Substitutions in a minibinder against a bacterial TfoX N-terminal domain-containing protein

The starting design was a helical minibinder of 84 residues, sitting against the surface loops of its target, a bacterial TfoX N-terminal domain-containing protein.

Target sequence: MWEERLKIFDAIVAKCPRFERKGKSMIYTSANGHMFGLLNKAGEIGFRYSKEVQENYIKEFNSDYYKSYGAVMKGYVLIPSNMLTDLDKLAEYLNESYDYVMSLPPK

Starting design: NEELKKKIKKILTKNKEMKKLGKKLDNYIDSYLDDVEVPESEVLTSKTVKKYAKSFVDMLAAEKSDDPIIFKIAKDVHKELFNQ

Modelled complex:
Amino acid sequence: MWEERLKIFDAIVAKCPRFERKGKSMIYTSANGHMFGLLNKAGEIGFRYSKEVQENYIKEFNSDYYKSYGAVMKGYVLIPSNMLTDLDKLAEYLNESYDYVMSLPPK
Amino acid sequence: NEELKKKIKKILTKNKEMKKLGKKLDNYIDSYLDDVEVPESEVLTSKTVKKYAKSFVDMLAAEKSDDPIIFKIAKDVHKELFNQ
Repeated sequence: MWEERLKIFDAIVAKCPRFERKGKSMIYTSANGHMFGLLNKAGEIGFRYSKEVQENYIKEFNSDYYKSYGAVMKGYVLIPSNMLTDLDKLAEYLNESYDYVMSLPPK
Repeated sequence: NEELKKKIKKILTKNKEMKKLGKKLDNYIDSYLDDVEVPESEVLTSKTVKKYAKSFVDMLAAEKSDDPIIFKIAKDVHKELFNQ
């Protein structure tokens, strides 16, 4: 199951020419010195946004805060499994996450 | 989060290689605390601080998996201080 989720994560990132997947043991994307896409050990995908957008998407997707590394990740939305069939839409959401971290002070 | 940073650092610098990182360790902890949610109401007990310290080490290993020096330090610290 985790290998299937990695294929899904990579398929989403493949639709996003401005960044690439990083990591081998834990899978992520980063830009401007900030992480913004994650695949955790449970095979759950999370995307990072501003606090306001995060709260709106959690409600809209009927989802939850995202956990990884034993902690709740700031600004991340858990992408529910029922959304994993629409990779084009997920790529739009991930591109929006990229735009958010590009708006932050560089690290 | 300066209190949490100090407590995490105190735990991790029990390992000599982690202590040798010096300013790099400070920067890594600061980056971690920027990425994770720590509620203002959270009580910083020994147990909760250890949770964040272990989380930090696991995240460090993930981010630095292509840096063999840092990756080895993070993995060794995981075994030494948090293996259960």

Nothing was measured in the lab, and both the structures and the effect of each change were computed.

In binder helix 3, Asp34 and Asp35 made backbone hydrogen bonds to target Lys74, and Asp35 formed a salt bridge with target Lys107. In the following loop, Val36 lay against target Ala71 and Met73, while Glu37 paired its backbone with that of target Val72. From helix 4, Ser55, Met59 and Ala62 gathered around target Tyr69, with Ala62 also reaching target Met26. Each trial made substitutions in the best binder so far, the incumbent, and was judged against it.

In trial 1, the predicted binding outcome for Asp34Glu with Phe71Tyr was a gain. The longer glutamate kept the bond to target Lys74 and added a salt bridge to target Lys107. In helix 5, Tyr71 rested against target Lys24, where phenylalanine had found no lasting partner. Contacts also rearranged elsewhere, with binder Ser31 gaining a backbone hydrogen bond to target Lys107. Either substitution could have been responsible, and both were carried forward.

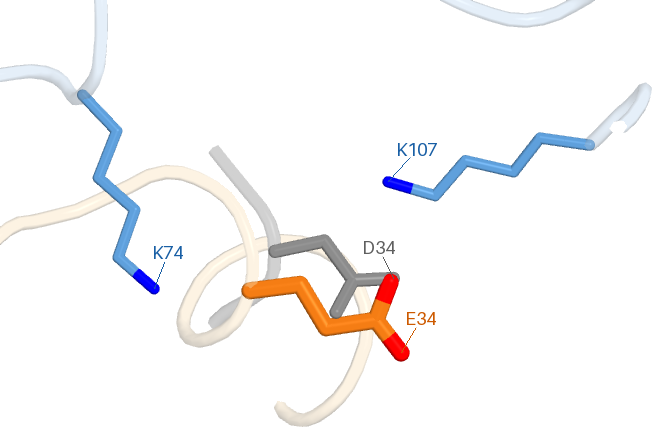
Asp34Glu beside target Lys74 and Lys107, with the old side chain in gray, the new one in orange and target residues in blue. In every panel, a dashed line is a polar contact in that particular model; the text goes by what most predictions agree on, which may be fewer bonds.

Trial 2 made Glu37Tyr and Ser65Ala, and recognition of the target was predicted to deteriorate. Both positions lay in loops. Tyr37 preserved the backbone pairing with target Val72 but gave up a salt bridge to target Lys51 and contact with target Lys74. Ala65 stayed against target Lys24 and added a backbone hydrogen bond to it. The missing acid seemed the likelier cause, and the incumbent stood.

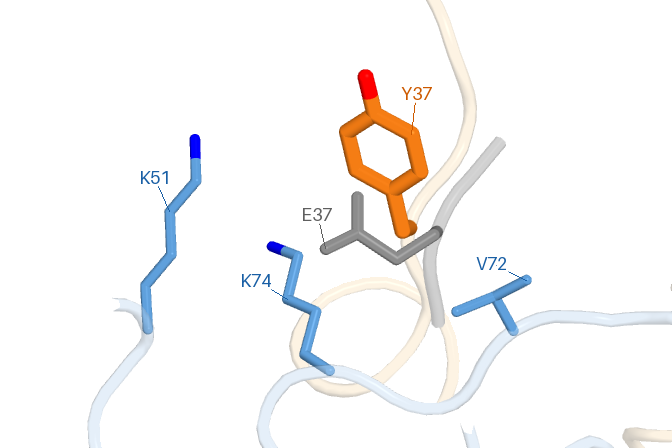
Glu37Tyr with target Lys51, Val72 and Lys74.

Met59Arg and Lys75Gln, placed in the incumbent in trial 3, left predicted binding about where it was. Met59 had by now settled among target Met26, Met35 and Leu38. Arginine touched only Met35 of these and brought its charge near target Lys107, while Gln75 in helix 5 removed a positive charge from beside target Lys41. A cost and a benefit may have cancelled, and neither substitution was kept.

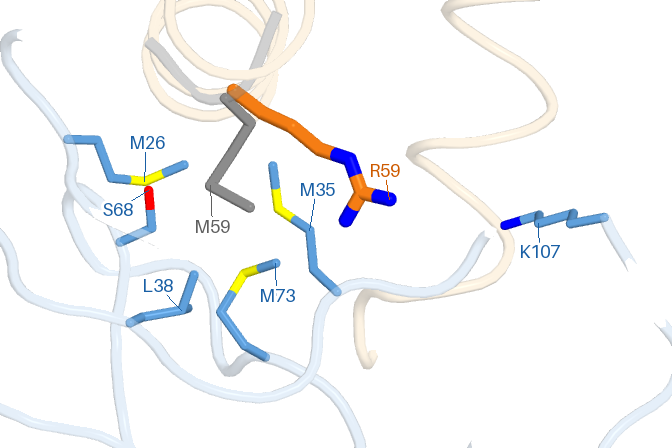
Met59Arg with target Met26, Met35, Leu38 and Lys107.

When Lys54Phe and Glu63Val were introduced in trial 4, modelled binding was essentially unchanged. Both helix 4 positions kept their partners, target Tyr69 for position 54 and target Met35 for position 63. The carbon stems of the charged residues may already have supplied the useful packing, and the incumbent remained.

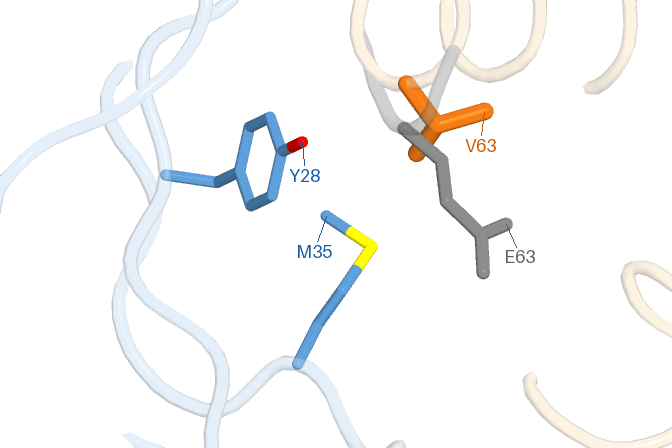
Glu63Val with target Tyr28 and Met35.

Under the Met59Ile and Glu63Lys variant of trial 5, interaction with the target was predicted to be favoured. Ile59 retained target Met26 and Met35 and exchanged target Leu38 for Met73, so a stiffer, branched side chain plausibly suited this cluster of flexible methionines. Lys63 still leaned on target Met35, though with its charge near target Lys107. Their separate effects were unknown, and both joined the incumbent.

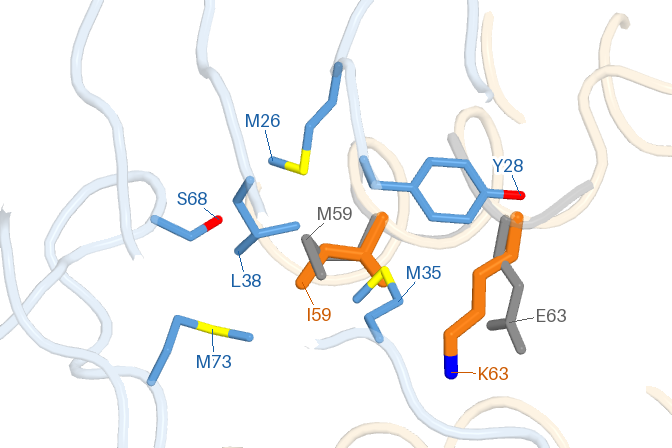
Met59Ile and Glu63Lys with target Met26, Met35, Leu38 and Met73.

For Asp35Phe in trial 6, the computed binding outcome was a large loss. The ring lay against target Met35 and Met73, and the backbone pairing with target Lys74 survived. However, target Lys107 lost both the salt bridge from this position and its hydrogen bonds with binder Ser31. Added hydrophobic contact apparently could not replace that polar network.

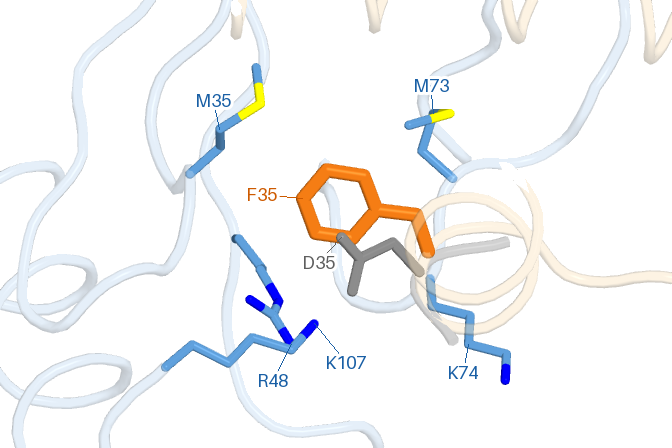
Asp35Phe with target Met35, Met73, Lys74 and Lys107.

Trial 7 combined Asp35Phe with Lys51Arg, and recognition was expected to deteriorate sharply. The same links to target Lys107 disappeared, this time without new packing by the ring. In helix 4, Arg51 touched target Tyr69, whereas the lysine had touched target Gly70. The previous trial suggested that Phe35 was enough to explain the drop, and the arginine did not rescue it.

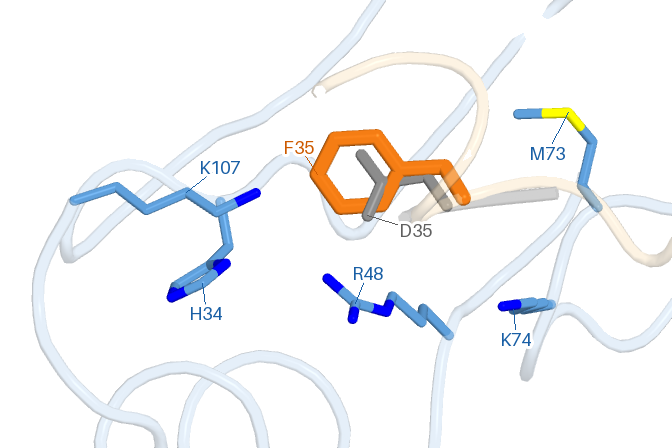
Asp35Phe with target His34, Arg48, Lys74 and Lys107.

Asp58Pro and Lys63Tyr, in trial 8, shifted predicted binding unfavourably. Pro58 kept target Tyr69 and added target Met26, while Tyr63 removed the charge near target Lys107 and hydrogen-bonded to the backbone of target Gly33. Yet binder Ser55 lost contacts with target Ser68, and binder Ser65 no longer lay against target Lys24. Proline lacks the amide hydrogen a helix relies on, so it may have disturbed helix 4.

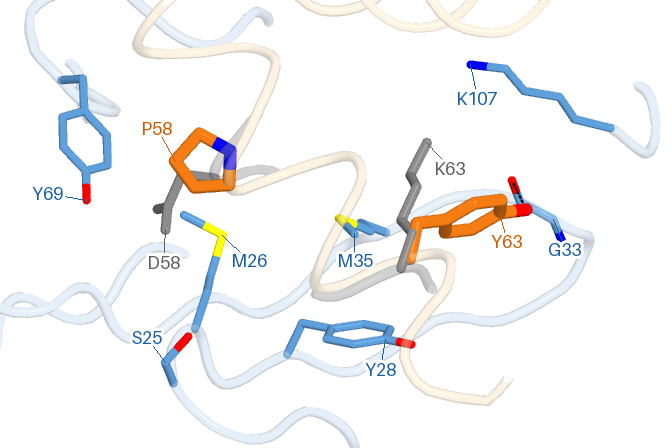
Lys63Tyr and Asp58Pro with target Met26, Gly33, Met35 and Tyr69.

When Tyr71Trp was introduced in trial 9, computed binding was essentially unchanged. Either ring rested against target Lys24, suggesting that tyrosine already offered as much surface as the lysine could use. Tyr71 stayed.

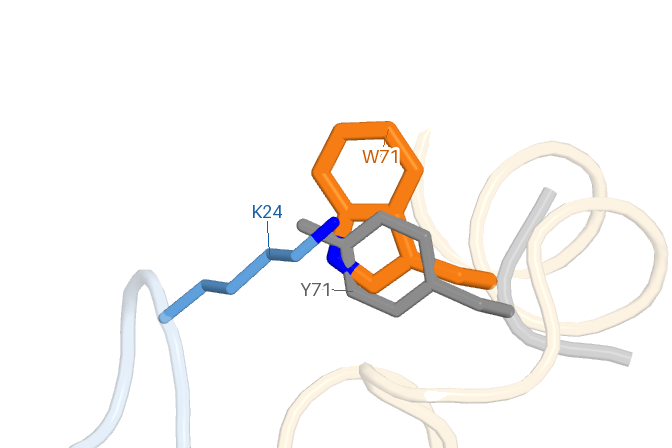
Tyr71Trp with target Lys24.

With Lys51Trp and Ser55Arg in trial 10, the modelled interaction was strongly disfavoured. Trp51 touched target Ala71 as well as Gly70. Ser55 had fitted against target Ser68 and hydrogen-bonded to it, whereas arginine turned to target Gly70 and the backbone of Tyr69. The whole binder shifted, breaking the Glu34 bond to target Lys74 and the Asp35 salt bridge to target Lys107. There was probably too little room beside this target loop for so much bulk.

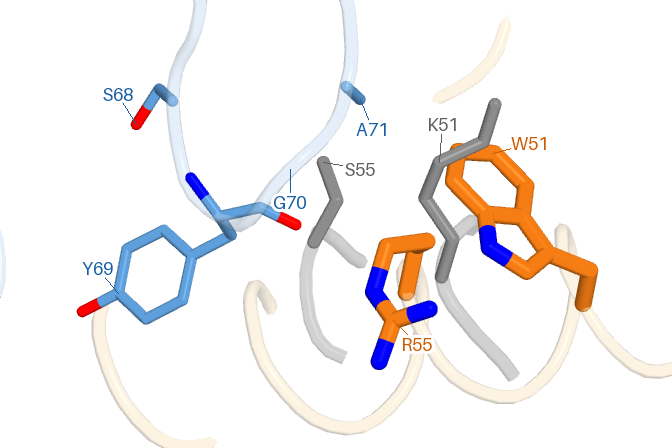
Ser55Arg and Lys51Trp with target Ser68, Tyr69, Gly70 and Ala71.

In trial 11, the predicted binding outcome for Ser31Tyr with Lys75Tyr was a loss. In helix 3, Tyr31 merely leaned on target Lys107, where serine had hydrogen-bonded to it. Tyr75 removed the charge near target Lys41 but found no stable partner. The lost hydrogen bonds offered the simplest explanation, though neither substitution was tried alone.

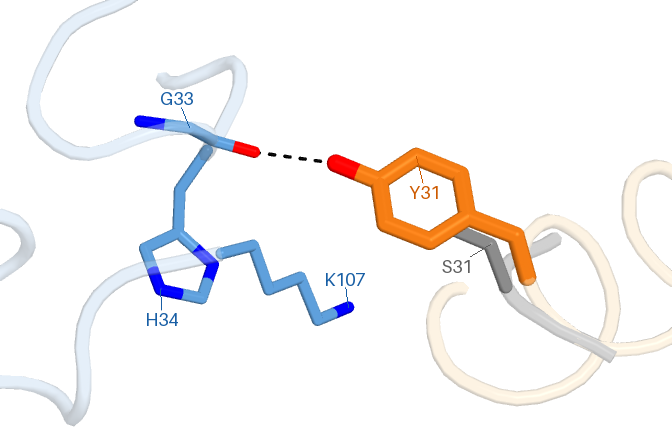
Ser31Tyr with target Gly33, His34 and Lys107.

Trial 12 made Asp35Gln and Ser65Ala, and recognition was predicted to deteriorate. Neutral Gln35 held the backbone pairing with target Lys74 but could not form the salt bridge to target Lys107. Binder Ser31 also let go of that lysine, and Ile59 left target Met35. Ala65 again added a backbone bond to target Lys24. The result suggested that polarity without charge was insufficient at binder position 35.

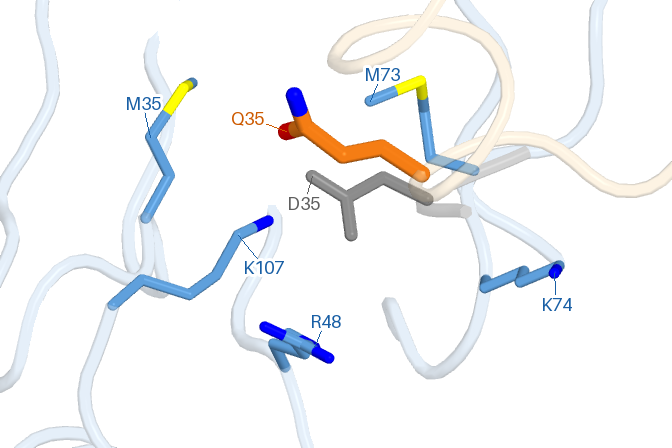
Asp35Gln with target Met35, Lys74 and Lys107.

Phe82Leu, placed in the incumbent in trial 13, shifted predicted binding favourably. Both side chains, near the end of helix 5, lay against target Tyr69, and binder Ser55 actually lost its bond to the backbone of target Ser68. The contacts did not explain the gain, but it belonged to this substitution alone, and Leu82 was carried forward.

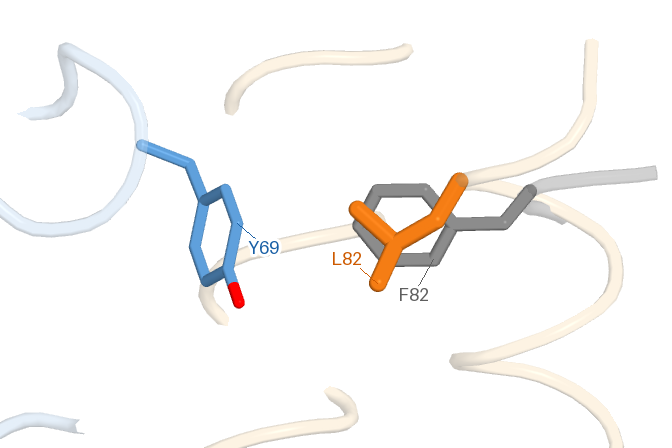
Phe82Leu with target Tyr69.

When Asp35Tyr and Val36Phe were introduced in trial 14, modelled binding was greatly weakened. Tyr35 reached target Met35, and Phe36 covered target Ala71 as well as Met73. Meanwhile, binder positions 31 and 35 lost their polar links to target Lys107, and Glu37 lost its salt bridge to target Lys51. Once more, aromatic packing seemed a poor exchange for paired charges.

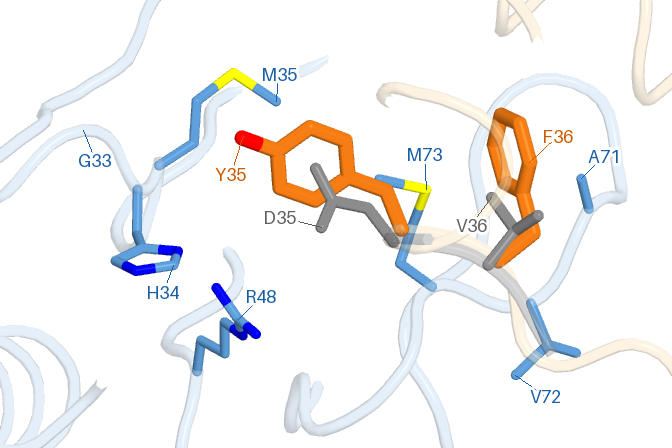
Asp35Tyr and Val36Phe with target Met35, Ala71 and Met73.

Under the Asp35Glu variant of trial 15, the interaction was predicted to be largely unaffected. Glutamate preserved the backbone pairing with target Lys74 and the salt bridge to target Lys107, although binder Ser31 lost its backbone bond to the latter and Val36 left target Met73. Set beside phenylalanine, tyrosine and glutamine, this pointed to negative charge as the property that mattered. Asp35 was retained.

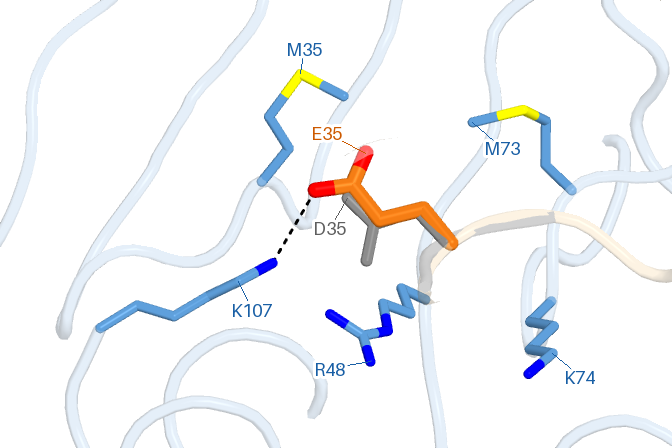
Asp35Glu with target Met73, Lys74 and Lys107.

For Asp58Leu with Ile59Val in trial 16, the computed binding outcome was a large loss. Leu58 added target Met26 to the existing contact with target Tyr69. Valine, one carbon smaller than isoleucine, only grazed target Met26, Met35 and Met73. An underfilled methionine patch was a reasonable explanation, although removing Asp58 could also have contributed.

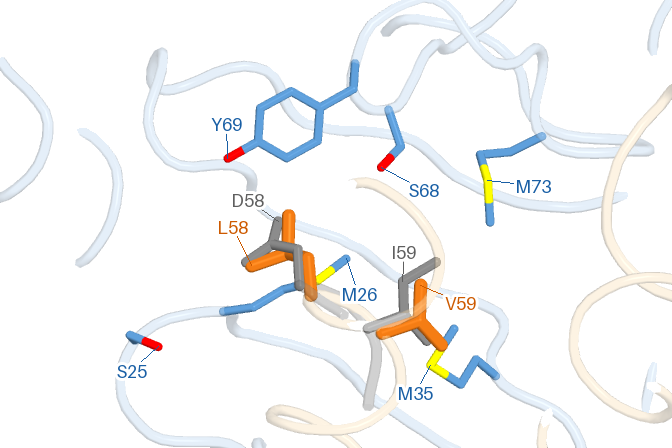
Ile59Val and Asp58Leu with target Met26, Met35, Tyr69 and Met73.

Trial 17 made Tyr52Trp and His78Leu, and recognition was expected to continue much as before. In helix 4, Trp52 sat on target Ala71 as tyrosine had. In helix 5, Leu78 stayed against target Tyr69 without the histidine's hydrogen bond, and elsewhere binder Ser65 lost a backbone bond to target Lys24. Those bonds were perhaps dispensable, unless the tryptophan compensated. Neither substitution was kept.

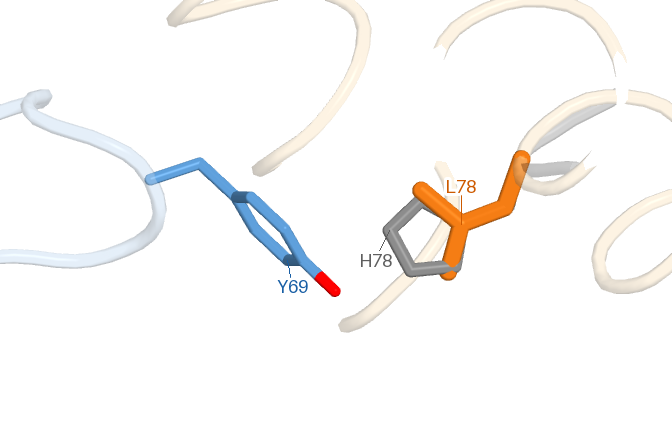
His78Leu with target Tyr69.

Lys51Phe and His78Leu, in trial 18, shifted predicted binding unfavourably. Binder Lys51 had stretched along target Tyr69, Gly70 and Ala71, whereas phenylalanine only brushed target Ser68 and Tyr69. Leu78 behaved as in the previous trial, where it had been tolerated, so suspicion fell on the rigid ring, which may have followed the loop less well than a flexible chain.

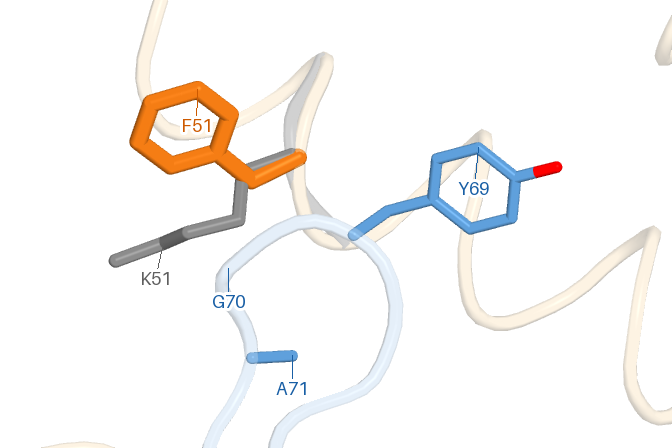
Lys51Phe with target Tyr69, Gly70 and Ala71.

When Asp58Met and Leu82Phe were introduced in trial 19, computed binding was weakened. Met58 reached target Ser25 and Met26 in addition to Tyr69. Phe82 still touched target Tyr69, and binder Ser55 regained its bond to the backbone of target Ser68. The contacts gave no clear reason for a loss, but undoing trial 13 could have accounted for it, leaving the effect of Met58 uncertain.

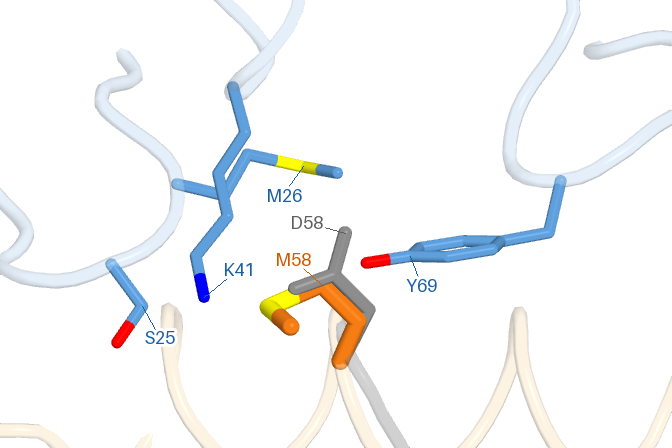
Asp58Met with target Ser25, Met26 and Tyr69.

The best design overall came from trial 13 and carried Asp34Glu, Met59Ile, Glu63Lys, Phe71Tyr and Phe82Leu. Its predicted binding was far better than that of the starting design, and its interface was modelled with confidence.

Final design: NEELKKKIKKILTKNKEMKKLGKKLDNYIDSYLEDVEVPESEVLTSKTVKKYAKSFVDILAAKKSDDPIIYKIAKDVHKELLNQ

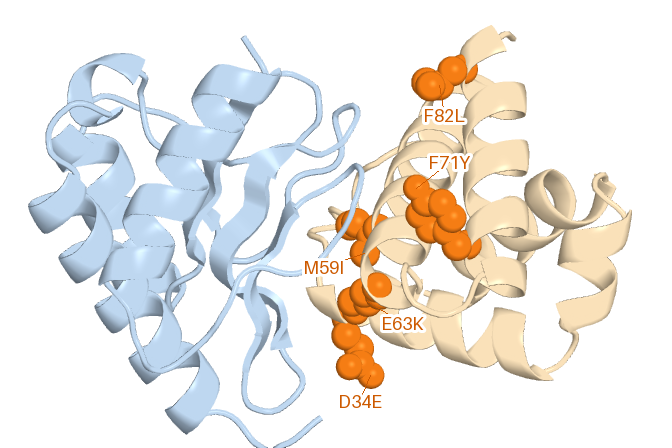
The final complex, with the target in pale blue, the binder in pale orange and the side chains that differ from the start as orange spheres.

The predictions favoured a binder with an acidic edge beside a hydrophobic centre. Along the edge, Ser31, Glu34 and either acid at position 35 held target Lys107, Glu37 paired with target Lys51, and the backbone bonded to target Val72 and Lys74. At the centre, Ile59 filled the patch formed by target Met26, Met35 and Met73, with Ala62 alongside. The target loop from Ser68 to Ala71 was best served by a flexible Lys51 and a small, hydrogen-bonding Ser55 on the binder, with leucine preferred to phenylalanine at position 82. Either tyrosine or tryptophan at binder position 71 suited target Lys24.

What the predictions discouraged most consistently was losing the acid at binder position 35, even in return for more packing. With less certainty, because the substitutions came in pairs, they also argued against aromatic rings at binder positions 31, 37 and 51, bulk at 55, a smaller side chain at 59, and proline or hydrophobic replacements for Asp58.